The starting design is an antibody Fv modelled against a HicA family toxin from a type II toxin-antitoxin system. It rests on a helix of the target and on the neighbouring strand and loops.

Target: MSTSEFIEEVKKLGYKVRWSHKNVSKRKTKIQLFPSGKKQPIAWVFTNEMNSMRSLGVDNDLFELLVTYSLTPINQRGVT

Starting design: VH: EVQLVESGGGLVQPGGSLRLSCAASGFTVSDYEMHWVRQAPGKGLEWVAGIQISKGNTYYADSVKGRFTISADTSKNTAYLQMNSLRAEDTAVYYCARMSSEIPHVIAYWGQGTLVTVSS VL: DIQMTQSPSSLSASVGDRVTITCRASQDITYRLAWYQQKPGKAPKLLISWADILDSGVPSRFSGSGSGTDFTLTISSLQPEDFATYYCQQHKTNVRTFGQGTKVEIK

In silico complex, binder last:
Amino acid sequence: MSTSEFIEEVKKLGYKVRWSHKNVSKRKTKIQLFPSGKKQPIAWVFTNEMNSMRSLGVDNDLFELLVTYSLTPINQRGVT
Amino acid sequence: EVQLVESGGGLVQPGGSLRLSCAASGFTVSDYEMHWVRQAPGKGLEWVAGIQISKGNTYYADSVKGRFTISADTSKNTAYLQMNSLRAEDTAVYYCARMSSEIPHVIAYWGQGTLVTVSS
Amino acid sequence: DIQMTQSPSSLSASVGDRVTITCRASQDITYRLAWYQQKPGKAPKLLISWADILDSGVPSRFSGSGSGTDFTLTISSLQPEDFATYYCQQHKTNVRTFGQGTKVEIK
């Protein structure tokens, strides 16, 4: 699953997407996911790191997307 | 710091040729998609060409296909736009642009532009 | 190629006004739309990507919405520095296309 496909699928589920630069000093890129109308994220995933995600009581559909993306080899995510 | 510096613009007659250069610093050009975007005086933006250097893929707007060639020289960290068979409607400021490092498929960095004038 | 049509071509507004600009794609582009701001004599600046993702450092008064073919840029309270020309651009295909632009002027 590419990063572009991941963004599209989470948006189809109704989540808002935000890029976090908190880990810029570590040269890591983090995507934050927000339920519609909420200011706190319920999920986080790193685009440049394997098996690196967090979730707080998310639906099965979102959880499956997070797992699928985090297990995708970095070179198959299409981030250029 | 990401910087893009265009050069090679100038006055050229219709049917002539010109090569634009985009000298890149703060990143390696082969790691990113590079693009050319033009703007005729008083007009809107028009995407012209793109290159995926690592894959060797090039893409062109219909208005320039067969006349313009986008390329890169990784040893000089420079992208190029070769413009042949120039027409009056090619008169524009030409911007070099780079894709975002974080957000997929989004142009995020722009040079200052170089003016190309096609006139007799 | 995917054609992008902006509306309106120009508008006049006062500081503090809510401004809305629309962009229509000739084909479904899902969420793959960017918004750019350009001031005279300057290169364009990225505001929004993927329909509603604010670029770093862009003020929160800017927001984007839409999917498929219809998209909106909103400025909730216009500031003096927001008088500029705004362009939408589809990033669905490798051949990118811009809208014709919307000039936001002082009333």

Numbering runs sequentially along each chain. Light Thr30, Tyr31, Arg32 and Trp50 line the helix, with Arg32 forming a salt bridge to target Glu8. Light Asp52 pairs with target Lys11 and Lys16, while light Ile53 and heavy Ile103 and Pro104 gather around target Trp19. Every structure and binding outcome here comes from computation, not measurement. Each round alters the best design so far, called the current lead, and its substitutions are kept only where stated.

## Round 1

Heavy Glu102Gln/Pro104Phe is combined with light Tyr31Asp. Glu102 hydrogen-bonds to target His21, Pro104 nestles against target Thr3, Ile7 and Trp19, and Tyr31 lies along target Lys11. Predicted binding is greatly weakened relative to the starting design. No reliable pose emerges, perhaps because phenylalanine overfills the space around the proline.

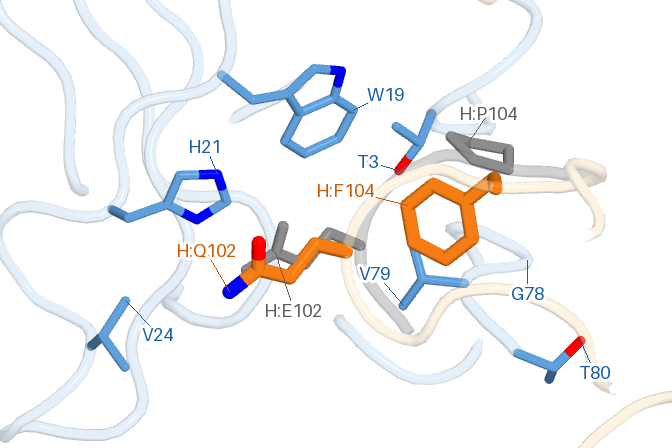
Heavy Glu102Gln/Pro104Phe overlaid on the earlier pose near target Thr3, Trp19 and His21, with old side chains gray, new ones orange and target residues blue. Here and below, any dashes link polar atoms that lie close in one sampled model; a bond that most other predictions lack is treated as absent in the text.

## Round 2

Heavy Pro104Leu and light Ile53Thr/Ser56Arg replace the same proline, an isoleucine touching target Lys11, Val17 and Trp19, and a serine grazing target His21. The computed effect on binding is strongly unfavorable. The variant cannot be placed with confidence; disturbing two neighbours of target Trp19 is a plausible cause.

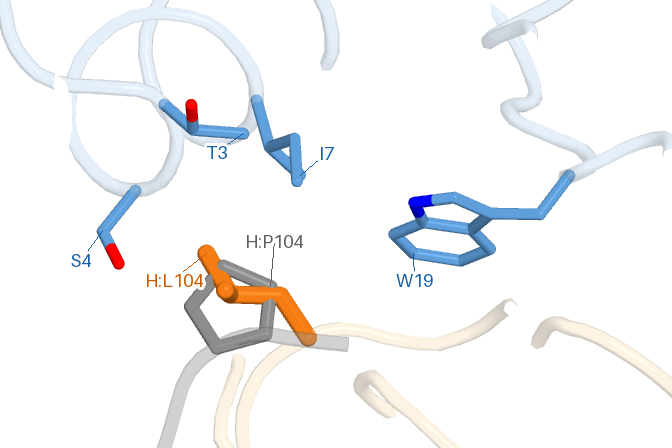
Heavy Pro104Leu beside target Thr3, Ser4, Ile7 and Trp19.

## Round 3

Light Ile53Leu alone moves a methyl branch in the side chain facing target Lys11, Val17 and Trp19. The substitution severely compromises predicted affinity, leaving no dependable pose. Because the two residues are isomers, hydrophobicity alone appears insufficient at this position.

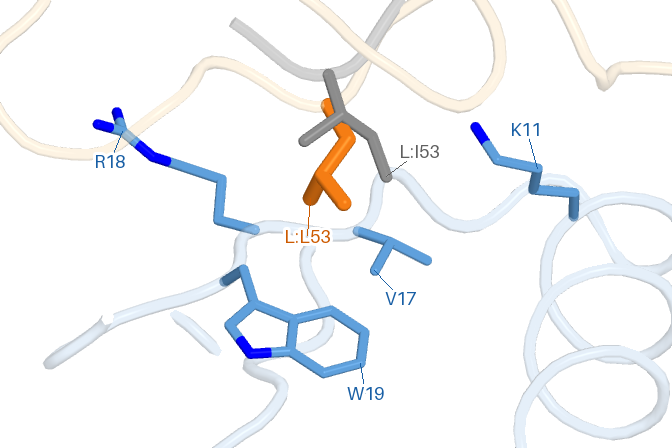
Light Ile53Leu beside target Lys11, Val17, Arg18 and Trp19.

## Round 4

Heavy His105Asp replaces a CDR-H3 histidine that only brushes target Ser4. All told, the variant is predicted to bind more strongly, and it becomes the current lead. Asp105 hydrogen-bonds to that serine. The site lies near the start of the target helix, where a negative charge is generally welcome, which may explain the gain.

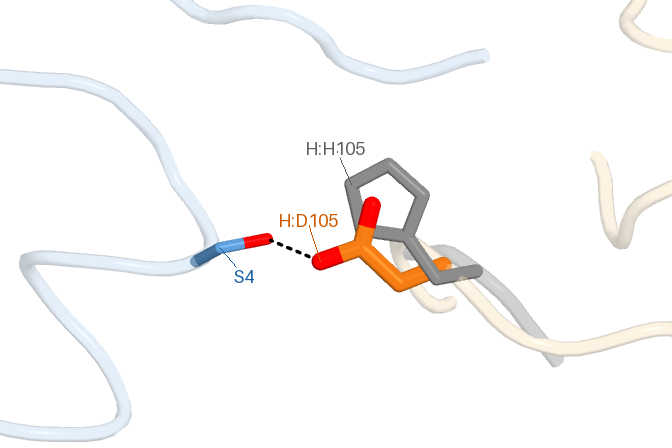
Heavy His105Asp beside target Ser4.

## Round 5

Light Thr30Ser/Arg32Leu/Ile53Thr alters the hydrogen-bond and salt-bridge partners of target Glu8, along with the isoleucine now resting on target Val17 and Trp19. Relative to the current lead, modelled binding deteriorates sharply. The pose is unresolved, but leucine cannot form a salt bridge, and that loss probably contributes.

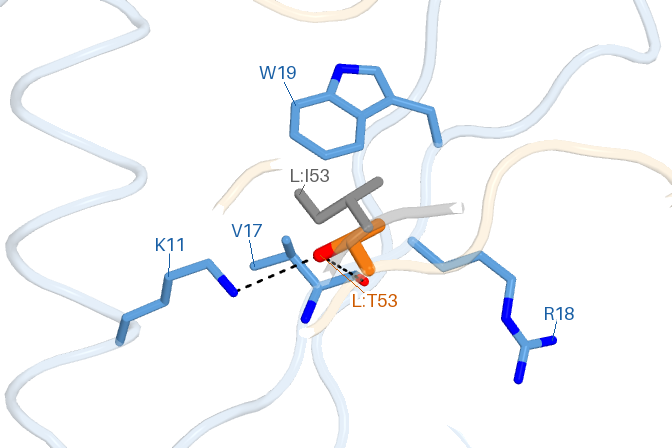
Light Ile53Thr beside target Lys11, Val17, Arg18 and Trp19.

## Round 6

Heavy Ile103Leu changes a contact with target Trp19, while light Tyr31Asp/Asp52Asn changes the ring and the carboxylate that meet target Lys11. Predicted binding is much weakened, and no trustworthy pose results. Giving up both established contacts with that lysine may be responsible, although the heavy substitution could matter too.

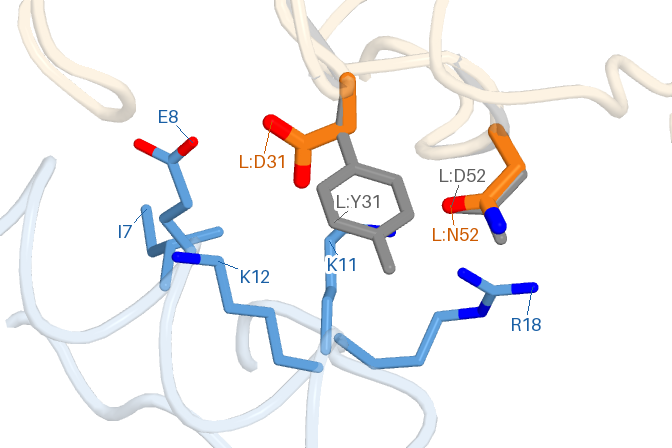
Light Tyr31Asp/Asp52Asn overlaid on the earlier pose near target Glu8, Lys11, Lys12 and Arg18.

## Round 7

Heavy Gln52Glu/Asp105His with light Lys92Tyr restores histidine opposite target Ser4 and changes two residues that lack stable target contacts. The expected effect on binding is highly unfavorable. His105 also hydrogen-bonds to Ser4 and the other two remain unengaged, but heavy Pro104 loses its packing against that serine. The advantage of aspartate may therefore lie in charge or fit as well as hydrogen bonding.

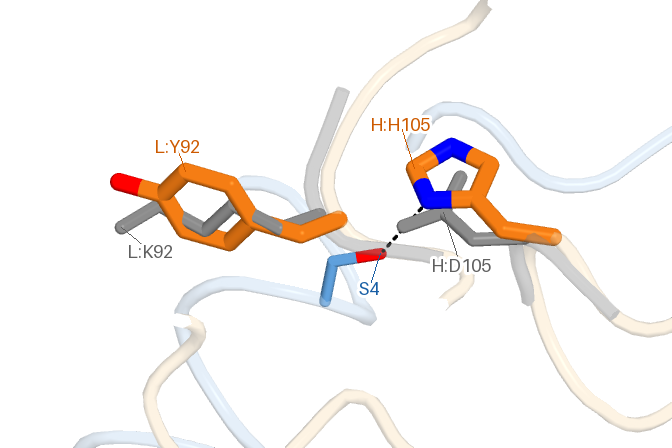
Heavy Asp105His and light Lys92Tyr, shown with target Ser4.

## Round 8

Heavy Ser101Asn and light Ile53Val/Ser56Pro replace serines that skim target Val79 and His21, respectively, and shorten the side chain on target Val17 and Trp19. The substitutions compromise predicted affinity. Val53 keeps the tryptophan contact but loses the valine, Asn101 finds no lasting partner, and Pro56 stays marginal. Reduced packing on the strand is a likely contributor.

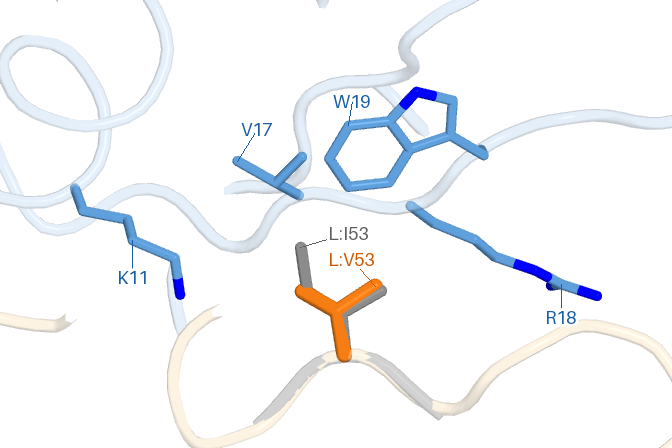
Light Ile53Val beside target Lys11, Val17, Arg18 and Trp19.

## Round 9

Heavy Pro104Leu accompanies light Trp50Val/Ile53Phe. Pro104 and Ile53 flank target Trp19, and Trp50 covers target Ser4, Ile7 and Glu8. Overall, the variant is predicted to bind far more weakly. Its placement is uncertain, but valine seems unlikely to cover the helix as a broad indole ring does.

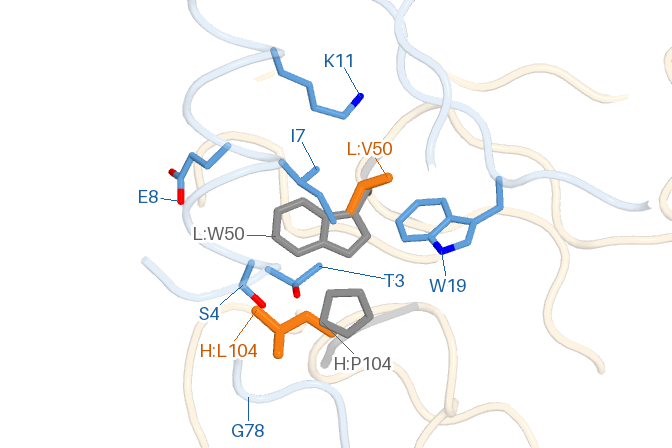
Heavy Pro104Leu and light Trp50Val overlaid on the earlier pose near target Ser4, Ile7, Glu8 and Trp19.

## Round 10

Heavy Glu102Ser shortens a residue that now touches target Thr29 and makes a backbone hydrogen bond to target Trp19. Computed binding persists essentially unchanged, and the current lead stands. Ser102 instead packs against the tryptophan, suggesting that the glutamate's length and charge are dispensable.

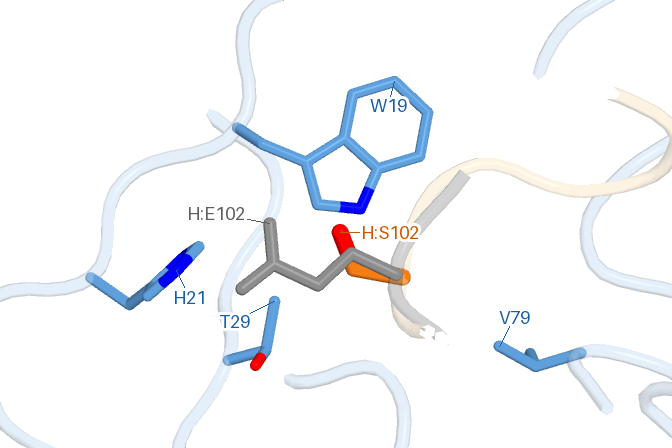
Heavy Glu102Ser beside target Trp19, His21, Thr29 and Val79.

## Round 11

Light Tyr31Leu/Ile53Val/Ser56Pro changes the ring on target Lys11, the contact with target Val17 and Trp19, and the serine near target His21. Predicted binding is greatly weakened, with no settled pose. The last two substitutions also appear in the milder loss of round 8, hinting that the aromatic ring matters, though that variant differs at heavy 101 as well.

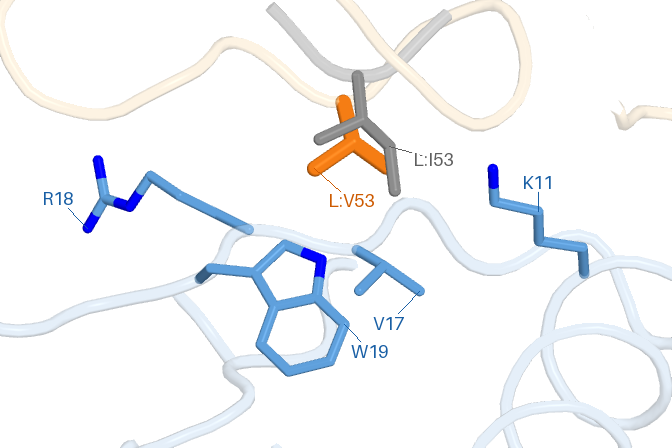
Light Ile53Val among target Lys11, Val17, Arg18 and Trp19.

## Round 12

Heavy Ile103Met and light Tyr31Asn/Ser56Tyr alter contacts with target Trp19, Lys11 and, faintly, His21. The modelled effect on binding is strongly unfavorable. Losing the ring at light 31 may again count, but there is no reliable structure from which to assign a cause.

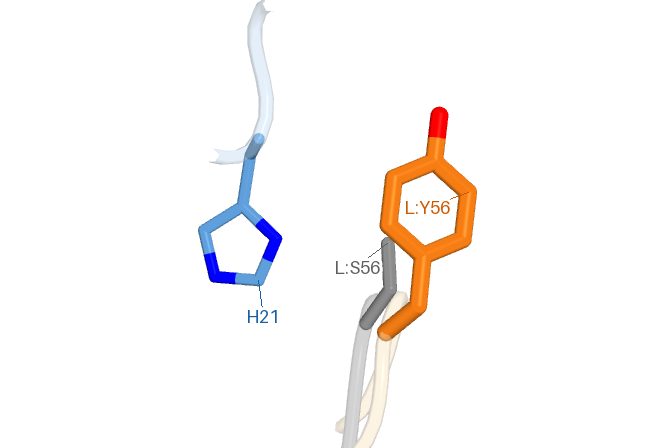
Light Ser56Tyr overlaid on the earlier pose near target His21.

## Round 13

Heavy Met99Gln changes a residue lying against target Thr80, and light Ile53Trp/Ser56Asn changes those facing target Val17, Trp19 and His21. Together they severely compromise expected affinity. No convincing pose is found; the new tryptophan may be too bulky to sit against the strand.

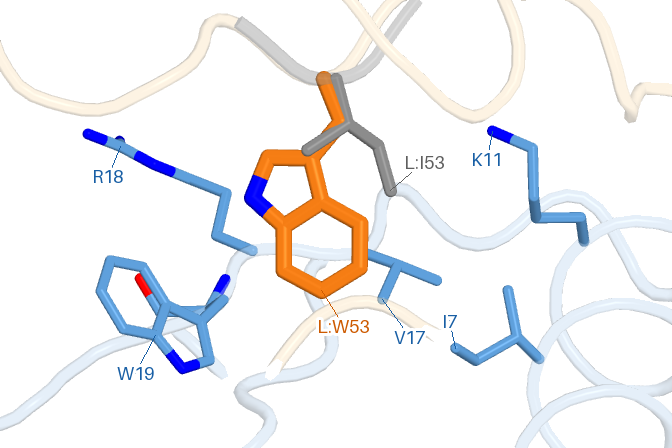
Light Ile53Trp beside target Ile7, Lys11, Val17, Arg18 and Trp19.

## Round 14

Heavy Tyr32His/Glu33Leu/Glu102Ser replaces two CDR-H1 residues without persistent target contacts, plus the glutamate beside target Trp19 and Thr29. All told, the variant is predicted to bind more strongly, and all three substitutions enter the current lead. His32 packs against target Thr80 and hydrogen-bonds to it. Leu33 touches target Val79 and bonds backbone to backbone with Thr80, while Ser102 rests on target Thr29. Since Glu102Ser alone is neutral, the CDR-H1 pair probably supplies the gain.

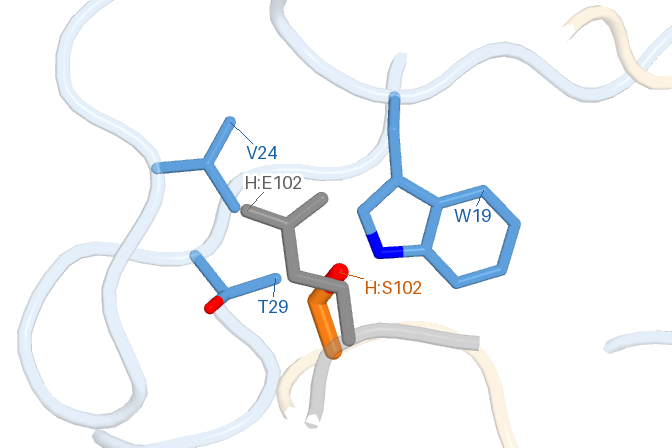
Heavy Glu102Ser beside target Trp19, Val24 and Thr29.

## Round 15

Heavy Ile103Met/Pro104Tyr and light Arg32Tyr replace two neighbours of target Trp19 and the salt-bridge partner of target Glu8. Computed binding deteriorates steeply, and the pose shifts. Met103 moves to target Thr3, Thr47 and Arg77, Tyr104 keeps only the tryptophan, and light Tyr32 meets Glu8 through packing and a hydrogen bond. Heavy Met99 gains target Val79, but CDR-H1 releases target Thr80. Losing the proline's fit on the helix and the charge pair likely outweighs the new contacts.

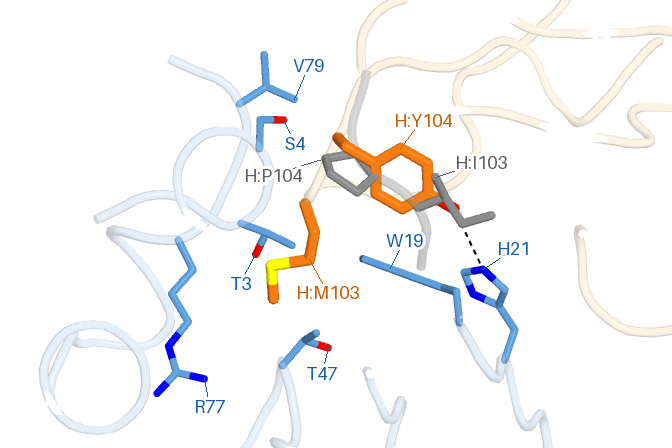
Heavy Ile103Met/Pro104Tyr near target Thr3, Trp19, Thr47 and Arg77.

## Round 16

Heavy Asp31Asn/Asp105Asn and light Asp52Glu alter three aspartates: the first grazes target Thr80, the second bonds to target Ser4, and the third bridges target Lys11 and Lys16. Predicted binding is much weakened, and the pose becomes indeterminate. Though conservative, the changes may upset a preference for charge at heavy 105 or for short reach at light 52.

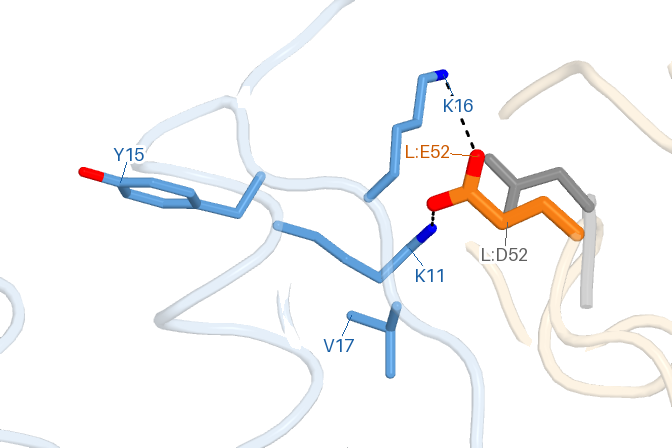
Light Asp52Glu beside target Lys11, Tyr15, Lys16 and Val17.

## Round 17

Heavy Ile103Pro and light Tyr31Phe/Ile53Asp replace both isoleucines on target Trp19 and remove the hydroxyl from the ring on target Lys11. The predicted effect on binding is favorable, and all three join the current lead.

The pose shifts, with Asp53 forming salt bridges to target Arg18 and Lys22. Pro103 touches target Trp19 and Lys22, and Phe31 spans target Lys11 and Lys12. Heavy Ser100 and Ser102 gain hydrogen bonds to target Asn23 and the His21 backbone, respectively, while heavy His32 loses target Thr80 and heavy Leu33 loses target Val79. Charge pairing, unavailable to the other residues tried at light 53, plausibly supports the new arrangement, although no substitution is tested alone.

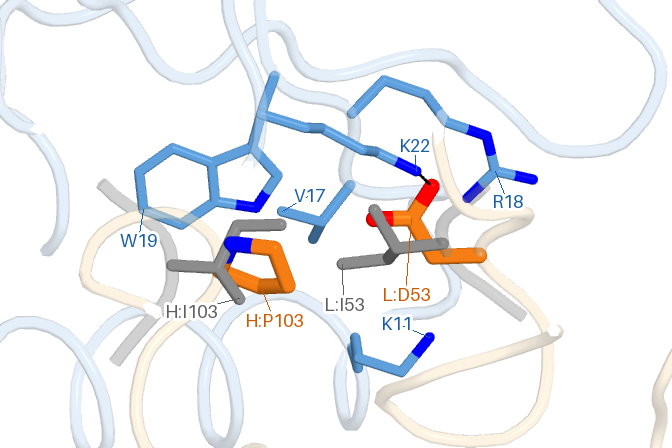
Light Ile53Asp and heavy Ile103Pro near target Val17, Arg18, Trp19 and Lys22.

## Round 18

Heavy Gln52Glu/Pro104Ala and light Phe31Leu change an unengaged glutamine, the proline on target Thr3, Ile7 and Trp19, and the ring on target Lys11 and Lys12. The substitutions badly compromise predicted affinity. No secure pose remains, possibly because both rings are needed for packing against the helix.

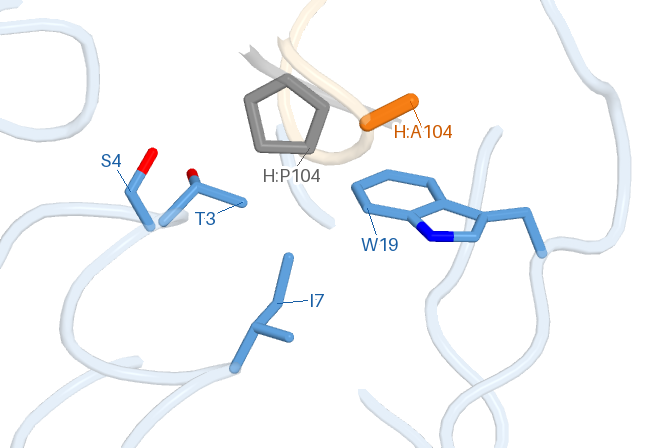
Heavy Pro104Ala overlaid on the earlier pose near target Thr3, Ser4, Ile7 and Trp19.

## The resulting design

The best design is that of round 17, predicted to bind far better than the start. It carries heavy Tyr32His/Glu33Leu/Glu102Ser/Ile103Pro/His105Asp and light Tyr31Phe/Ile53Asp.

Final design: VH: EVQLVESGGGLVQPGGSLRLSCAASGFTVSDHLMHWVRQAPGKGLEWVAGIQISKGNTYYADSVKGRFTISADTSKNTAYLQMNSLRAEDTAVYYCARMSSSPPDVIAYWGQGTLVTVSS VL: DIQMTQSPSSLSASVGDRVTITCRASQDITFRLAWYQQKPGKAPKLLISWADDLDSGVPSRFSGSGSGTDFTLTISSLQPEDFATYYCQQHKTNVRTFGQGTKVEIK

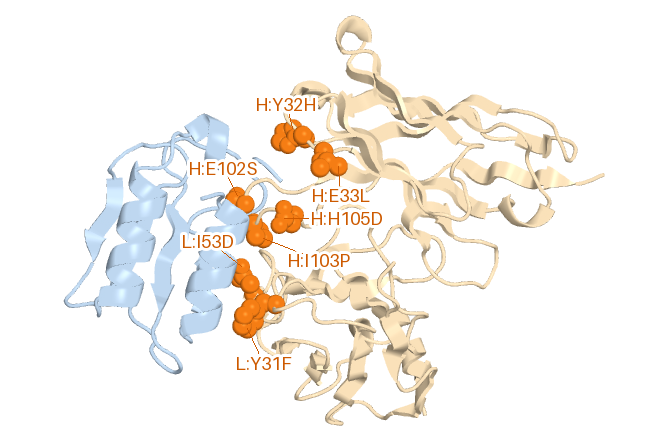
The final complex, with the target pale blue, the binder pale orange and side chains that differ from the start as orange spheres.

## What the target asks of a binder

Against the target helix, the predictions favor rings: proline at heavy 104 on target Thr3, Ile7 and nearby Trp19, tryptophan at light 50, and an aromatic residue at light 31 along target Lys11. Around these they favor complementary polar groups, with light Arg32 facing target Glu8, heavy Asp105 facing target Ser4, and light Asp52 and Asp53 sharing the basic patch of target Lys11, Lys16, Arg18 and Lys22. In the final model, serines at heavy 100 to 102 and proline at heavy 103 fit the target loop from His21 to Ser25, helped by hydrogen bonds from heavy Tyr109 and light Asp55 to target Asn23.

The predictions disfavor variants that replace heavy Pro104, remove the aromatic rings, or disturb the established charge pairs. At light 53, every uncharged replacement for isoleucine accompanies weaker predicted binding, even leucine. Most of these preferences are inferred from combined substitutions; only the benefit of heavy His105Asp, the cost of light Ile53Leu and the neutrality of heavy Glu102Ser are computed in isolation.